# Fitting two helices against an Aha1-like domain

How does a small protein hold on to a surface that mixes greasy side chains with charges and exposed backbone? Covering nonpolar atoms releases ordered water, but covering a polar group costs energy unless it finds a new partner. That is the problem posed by this site on an Activator of Hsp90 ATPase homologue 1/2-like C-terminal domain-containing protein from Actinomycetes.

The target sequence: MPLTSFDSLDPTVRIRWRVATTPQRLWAGLTEPRMLGLWLGTLTSGSIAPDASFVVDHGGGYACRSTVRSMRTPFSLGYSWRFPDEQDTDVTWGLEEDGDGTVLTMSHAGLGGLSRSYRDGWLTHLTFLEAAVIGHPLPRDMFWPLHGTFAALHPTGTDPA

The starting design, a 63-residue minibinder: MSEKEERLEEIYEAIEEFLRTAAEELRKLFEKYPEGDEEEIERRFKGILLAVRIVIDEFRENF

Predicted structure:
């Protein structure tokens, strides 16, 4: 469940999200190849390990290339994020115990003008992540309808920039 | 139509598409599992209900 309001003018996407699970199970969701396929995309090269590079295909060969920058299992993970035709950016994840659940904090920095388009994508991905981690994965065909719903719910804003 | 009414209509159309997709996924399960598969159907339905709850929470935050 998302915990943080989103500022449409912030060039960094910042989301806090609570999942009723352990840090270890949520960490498995963030890092294991089978789990990645349920919420982010197909790991086609490498692994999420210290100093490793990896590639996640988001569909149709549209692949994101990453290099792990920091990793402290099961609590913090940082990696670079590069799609074709986008600038290099950085994603960071933090997990903290919170009673019988875990609070996930994510930050995607360096997006500049892309931050609004990435906001709705991350809300959709994190919905899929939570569903997968609690054992109720969503079918992939529901991704774009859910993304469209989040986009419709968030004010487009008349940001002139 | 007012700006608020236009925005609500866009939201309703998006939610309708999402729910239609959810119903199609459930239909596929019913067609594949005529008996004894209620647990798989329930698991899939719970994931969909989670997504609906998140949509409702986002609606409250933004409208």
């Amino acid at each position: 469940m998302p915990l943080t309001s989103f500022d449409s003018l912030d060039p960094t996407v910042r989301i806090r999200w609570r999942v009723a699970t352990t840090p270890q199970r949520l960490w498995a969701g963030l890092t294991e190849p089978r789990m990645l396929g349920l919420w982010l995309g197909t790991l086609t090269s490498g692994s999420i390990a210290p100093d490793a590079s990896f590639v996640v295909d988001h569909g149709g060969g549209y692949a994101c290339r990453s290099t792990v920058r920091s990793m402290r299992t099961p609590f913090s993970l940082g990696y670079s994020w590069r799609f074709p035709d986008e600038q290099d950016t950085d994603v960071t994840w933090g997990l903290e115990e919170d009673g019988d659940g875990t609070v996930l904090t994510m930050s995607h920095a360096g997006l500049g003008g892309l931050s609004r388009s990435y906001r709705d994508g991350w809300l959709t991905h994190l919905t899929f992540l939570e569903a997968a981690v609690i054992g109720h994965p969503l079918p992939r065909d529901m991704f774009w309808p859910l993304h469209g719903t989040f986009a419709a719910l968030h004010p487009t804003g008349t940001d002139p920039a | 139509m007012s700006e608020k009414e236009e925005r609500l209509e866009e939201i309703y159309e998006a939610i309708e598409e999402f729910l239609r997709t959810a119903a199609e996924e459930l239909r596929k399960l019913f067609e594949k599992y005529p008996e004894g598969d209620e647990e798989e159907i329930e698991r899939r339905f719970k994931g969909i209900l989670l997504a609906v709850r998140i949509v409702i929470d986002e609606f409250r935050e933004n409208f």

The binder's first helix runs along the target from P139 to P155. Its second helix reaches the same stretch, along with the target's N-terminus and the region from T127 to L138. Each round makes substitutions in the binder and compares the result with the working design, the best so far. All structures and binding effects here are model predictions, not experimental findings.

## The face around target M142 and its borders

Round 1 makes F18Y, and the model rates the variant far less likely to bind. In the first helix, F18 sits against target M142, P145 and L146, and tyrosine keeps those neighbours. The contacts alone don't explain the drop, but a hydroxyl may be costly to fit into such a nonpolar spot.

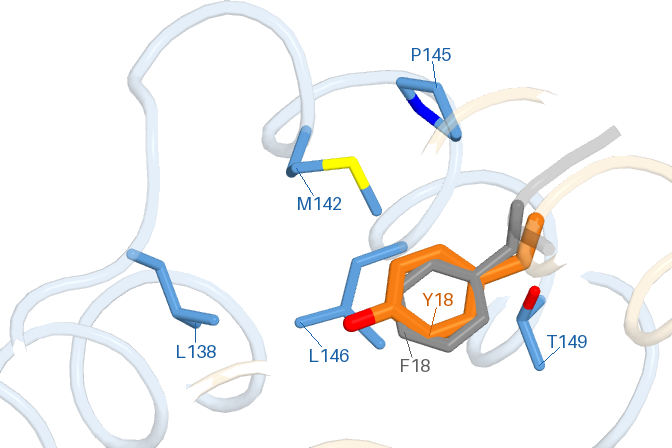
F18Y beside target M142, P145 and L146, with the old side chain gray, the new one orange and the target's residues blue. Here and below, any dashes link polar atoms that lie close in one sampled model; the text follows the consensus of the predictions, so the two can differ.

Round 2 combines R7K, R44K, I48V and N62T, giving a design that is less likely to bind, by the model. Binder R7 hydrogen-bonds to the backbone of target A152 and L153 and leans on P155, while lysine keeps only the A152 bond. K44 loses arginine's bond to the target's P137 backbone. V48 still meets target M142 and T62 gains a bond to L153, so the lost arginine contacts are plausible causes.

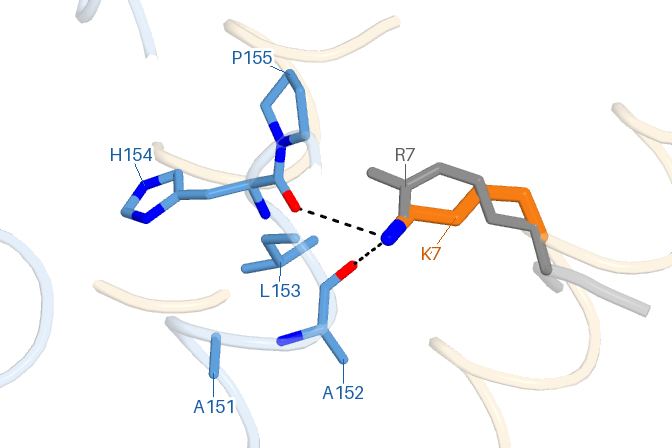
R7K near target A152, L153 and P155.

With R7E, T21G, E25D and L50E in round 3, binding becomes far less likely in the model. The variant cannot be placed reliably, so its contacts are unknown. Glycine tends to weaken a helix, and E50 would put an acid where leucine lay against target E130, but both explanations are conjecture.

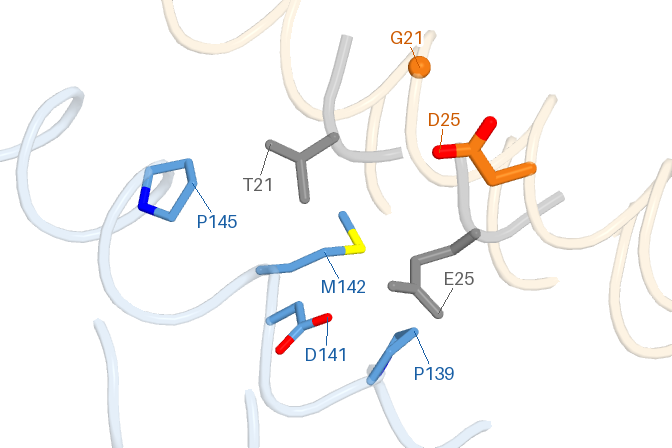
E25D and T21G near target P139, D141, M142 and P145, with the variant laid onto the earlier design's pose.

## The second helix and the target's N-terminus

Round 4 brings A22L, R44A, D57Y and E58Q, and the predicted chance of binding falls steeply. Much looks familiar: L22 still meets target M142, and Q58 retains the contact with F150 and the hydrogen bond to H154. However, A44 gives up target P137 and P139, and as Y57 spreads across target M1 and P2, binder I54 loses M1. No single culprit stands out.

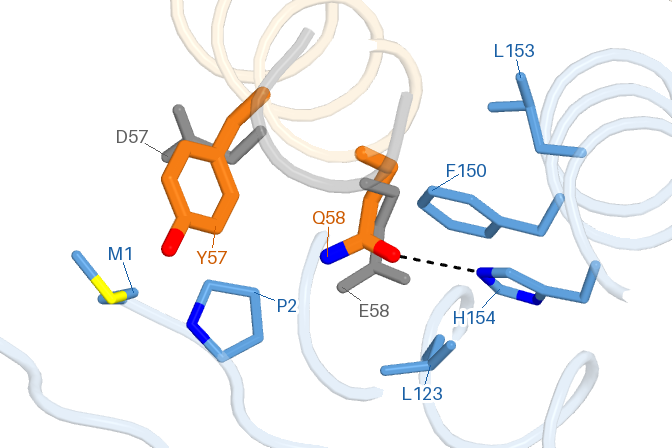
E58Q and D57Y with target M1, P2, F150 and H154.

Round 5 tries F18L, L50A, I54A and F59M. By the model, this design is far less likely to bind. L18 no longer reaches target M142, A50 leaves E130 and A131, and A54 keeps W17 and T127 but loses M1, P2 and F150. M59 stays on target L153. Shrinking several nonpolar side chains at once probably leaves the interface underfilled.

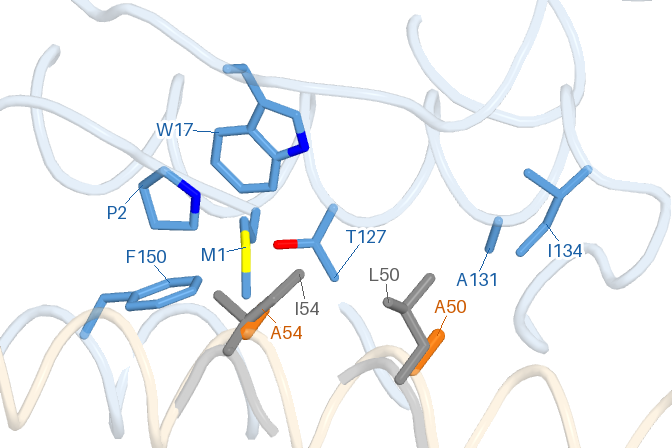
I54A and L50A among target M1, W17, T127, A131 and F150.

Round 6 introduces T21V, L50W, E61R and N62V, and the model finds the result more likely to bind. W50 extends leucine's footprint on target E130 and A131 to T127, as a broad ring can. V21 stays on target M142 and P145 and drops D141, a sensible match for a side chain with no hydroxyl. R61 and V62 only skim the target, and binder R44 loses its bond to P137. The credit cannot be divided, and all four substitutions enter the working design.

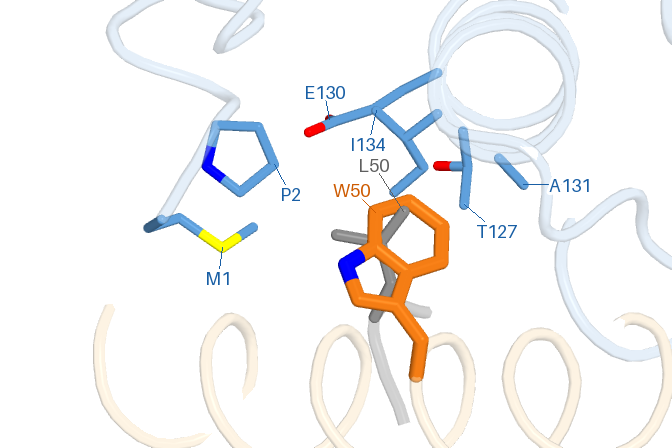
L50W beside target T127, E130, A131 and I134.

Round 7 makes I54L, which raises the modelled likelihood of binding. In the working design, I54 rests only on target M1, whereas leucine reaches T127 and F150, and binder E58 comes off F150. Leucine branches farther from the backbone than isoleucine, which may fit better one helical turn from the bulky W50. L54 is carried forward.

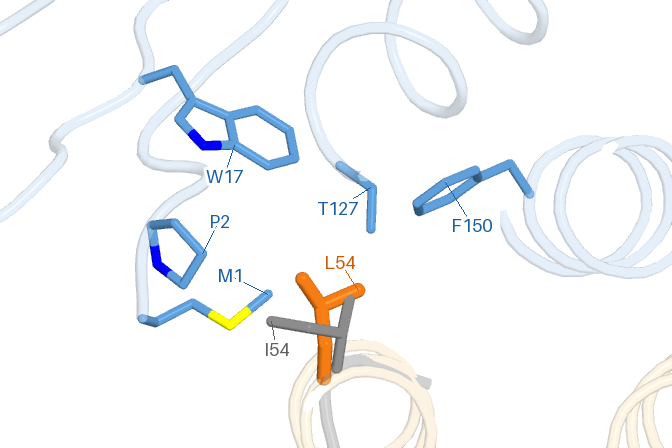
I54L among target M1, T127 and F150.

## Along the first helix

R7F, in round 8, leaves the design about as likely to bind, by the model. Phenylalanine cannot make arginine's hydrogen bond to the backbone of target L153, but it keeps the contact with P155. Either the bond is worth little or a ring against proline compensates. The working design keeps R7.

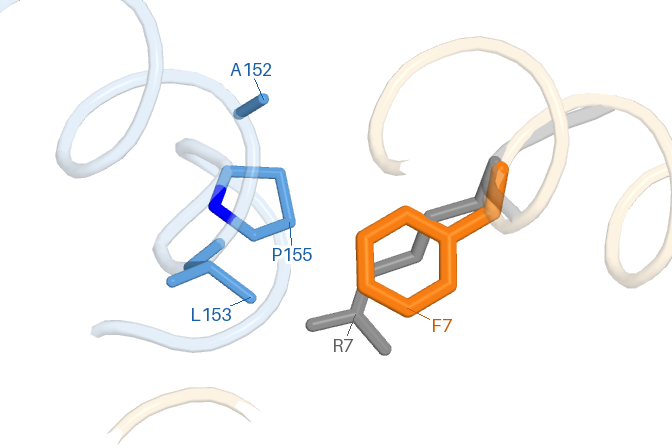
R7F near target A152, L153 and P155.

Round 9 tests I11A, and the predicted chance of binding hardly moves. Isoleucine lies against target A152 and L153, which alanine merely grazes, while binder L54 picks up target P2. This contact seems dispensable when removed alone, though I11 stays.

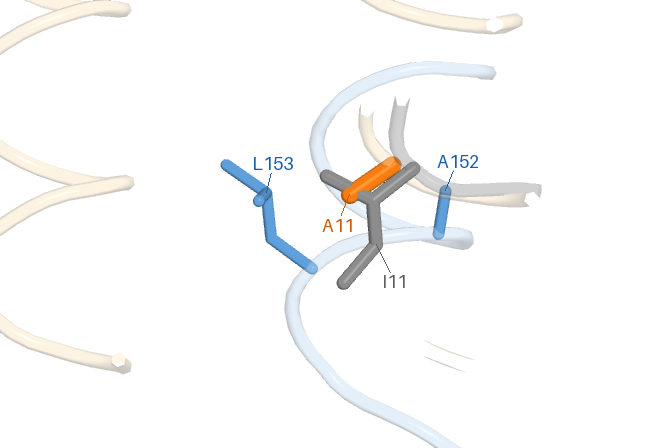
I11A beside target A152 and L153.

Round 10 makes E24R, with no real change in how likely the model considers binding. Binder E24 has no lasting partner, and arginine only brushes target D141, although binder R44 regains its bond to P137. Opposite charges that remain mostly in water often gain little from each other. The substitution is not kept.

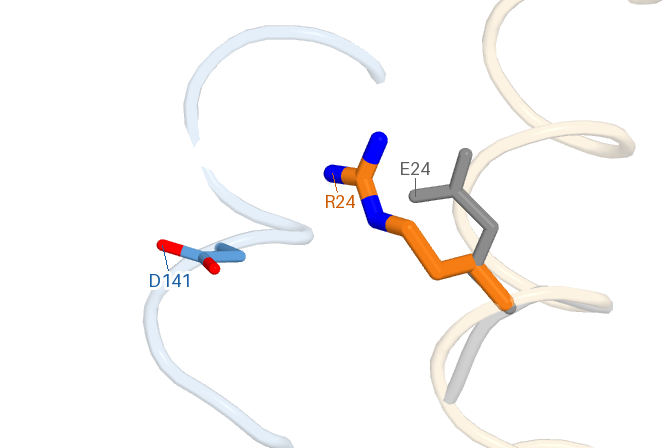
E24R near target D141.

## Around target H136 and the T149 helix

Round 11 groups R7Y, I11T, G47Q and R61D, and the design comes out far less likely to bind in the model. Y7 keeps target P155 but loses the L153 bond, while T11 bonds to the A152 backbone. D61 forfeits the salt bridge that R61 makes with target D159 in the working design. Q47 presses on target A131, H136 and L138, where glycine took almost no room. Binder K46 loses H136, W50 loses A131 and A14 loses its backbone hydrogen bond to T149, which suggests that the helices are nudged out of place.

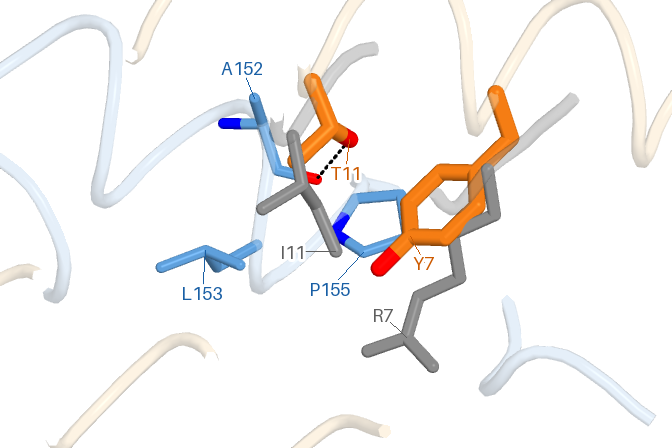
R7Y and I11T near target A152, L153 and P155.

For round 12 the substitutions are E10I, F18Y, V21L and E58W, and the model makes binding far less likely. W58 leaves target L153 and H154 for W17, suggesting a shifted pose. I10 gains target A152 and L153, and L21 trades P145 for D141. Y18 now hydrogen-bonds to target T149, but binder A14 loses its own bond there. Since F18Y was damaging alone, it may account for much of this loss.

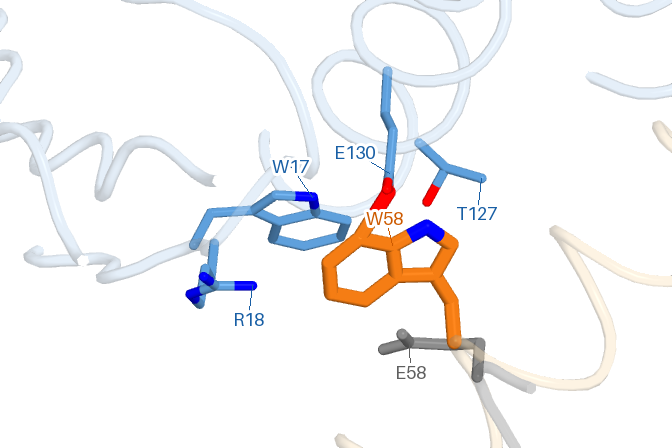
E58W near target W17, T127 and E130, with the old binder laid onto the new pose.

Round 13 applies R7K, I11A, G47E and V55T. Modelled binding is again far less likely. K7 and A11 make only glancing contact near target A152, and T55 brings a hydroxyl to valine's place against T149. E47 pushes against target I134 and H136, and binder A14, K46 and W50 lose the same contacts as in round 11. That repetition points to crowding at position 47, though no variant isolates it.

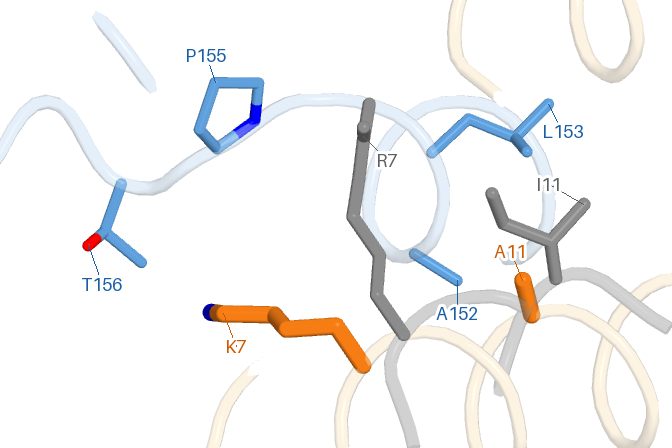
R7K and I11A near target A152, L153 and P155.

## The margins of the interface

Round 14 makes V52I, and the model sees binding as about equally likely. Neither side chain at this second-helix position has a lasting contact with the target, so the extra carbon has no evident surface to cover. V52 remains.

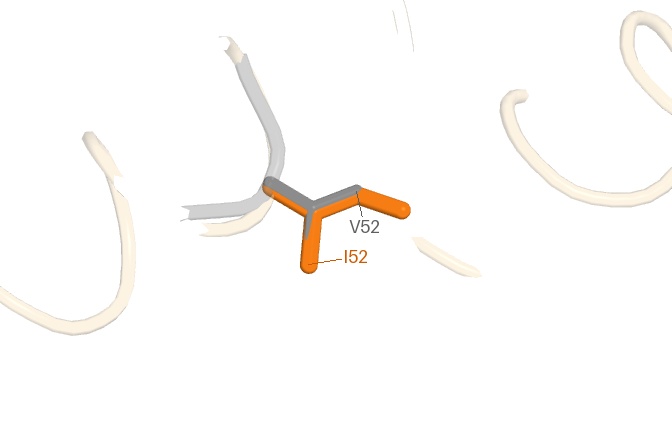
V52I, with no target residue close enough to be drawn.

Round 15 combines R7F, L26I, G36R and F59Y, lowering the predicted likelihood of binding. F7 again rests on target P155, Y59 loosens phenylalanine's hold on L153, and binder A14 loses its bond to T149. Neither I26 nor R36 engages the target. R7F was neutral alone, so the cost may lie at position 59 or within the binder, where replacing the loop glycine could strain the turn between helices.

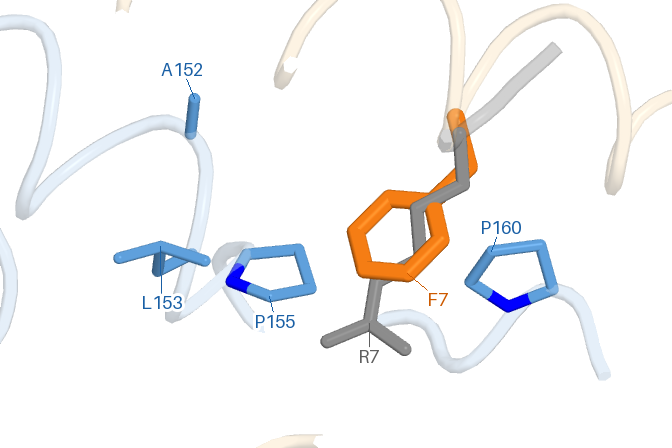
R7F with target A152, L153, P155 and P160.

With R7K, A14M, R44M and V62A, round 16 yields a design that the model judges less likely to bind. M14 adds contact with target G148 and A152 and keeps the bond to T149. Meanwhile K7 bonds to target A152 in place of L153 and loses P155, and M44 and A62 stay peripheral. Binder D57 slips off target M1, and E58 shifts its packing from L153 and H154 to F150. Local gains apparently fail to offset these changes.

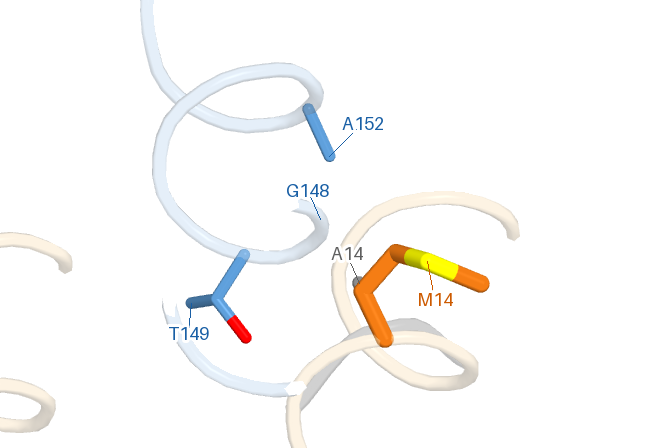
A14M beside target G148, T149 and A152.

## The middle of both helices

Round 17 makes F18E, V55S, D57N and R61V, and by the model the variant is far less likely to bind. E18 loses target M142 and sets a charge against P145 and L146. Its new hydrogen bond to T149 probably cannot repay the cost of shedding water. S55 makes the same area more polar still, while N57 leaves target M1 and V61 loses the D159 salt bridge.

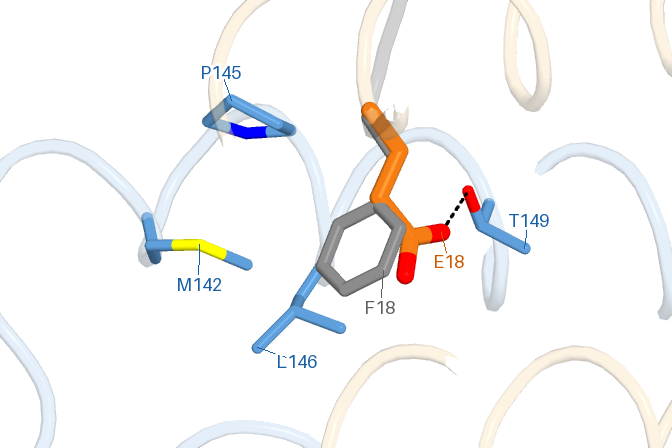
F18E among target M142, P145, L146 and T149.

Round 18 tries A14G, R43M, R44K and L54A, and the modelled chance of binding drops sharply. A54 touches target T127 but cannot reach F150, and binder W50 loses T127. G14 keeps its backbone bond to target T149, though it may loosen the helix. M43 gains target P137 as K44 leaves it. As in round 5, a hollow at position 54 is a reasonable suspect.

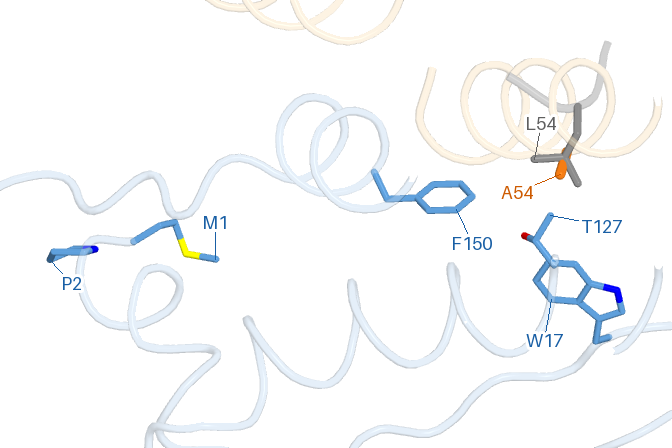
L54A near target T127 and F150.

Round 19 brings E9K, W50F, L54I and F59Y, and the design is about as likely to bind as before, by the model. F50 covers target T127, E130 and A131, giving up I134, while I54 reaches M1 and W17 as well as T127 and F150. Y59 holds target L153, and K9 stays clear of the interface. Isoleucine may fit better beside the smaller ring, which would make leucine's earlier advantage dependent on its neighbour. These substitutions are not adopted.

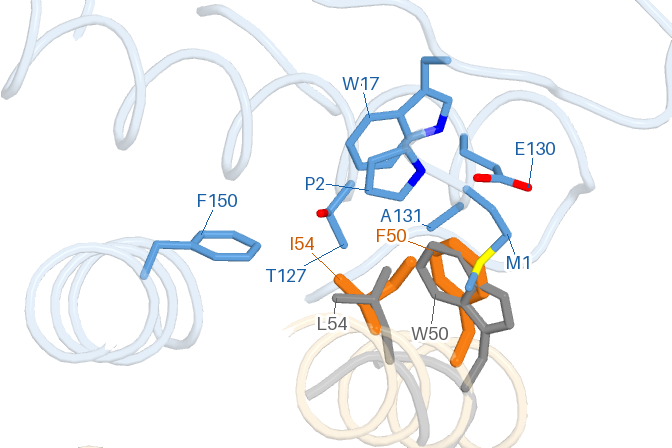
W50F and L54I among target M1, W17, T127, E130, A131 and F150.

## What this target asks of a binder

The best design overall is the one from round 7, carrying T21V, L50W, I54L, E61R and N62V. The model places it confidently and rates it more likely to bind than the start.

Its sequence: MSEKEERLEEIYEAIEEFLRVAAEELRKLFEKYPEGDEEEIERRFKGILWAVRLVIDEFRRVF

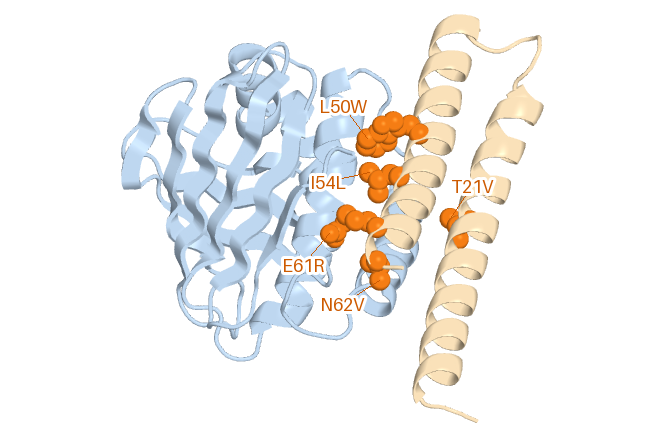
The whole final complex, with the target pale blue, the binder pale orange and the side chains that differ from the start as orange spheres.

The predictions favor nonpolar coverage of two areas. On target M142, P145 and L146, they favor phenylalanine at binder position 18, with V21 and I48 covering the same patch. Across target T127, E130, A131 and F150, they favor an aromatic ring at position 50 and a substantial aliphatic side chain at 54: tryptophan with leucine, or about equally, phenylalanine with isoleucine. Only F18 and L54 are supported by single substitutions, so the other preferences are less certain.

Around these areas, the best design keeps binder A14 and V55 against target T149, E58 bonded to H154, and salt bridges from K28 to target D141 and R61 to target D159. Binder positions 7, 11, 24 and 52 each tolerate the single substitution tried there.

The predictions argue against a hydroxyl at position 18 and, more tentatively, against a charge there, alanine at 54 or a long side chain in place of G47. They favor keeping the nonpolar patches snugly filled, even over changes that offer a new hydrogen bond.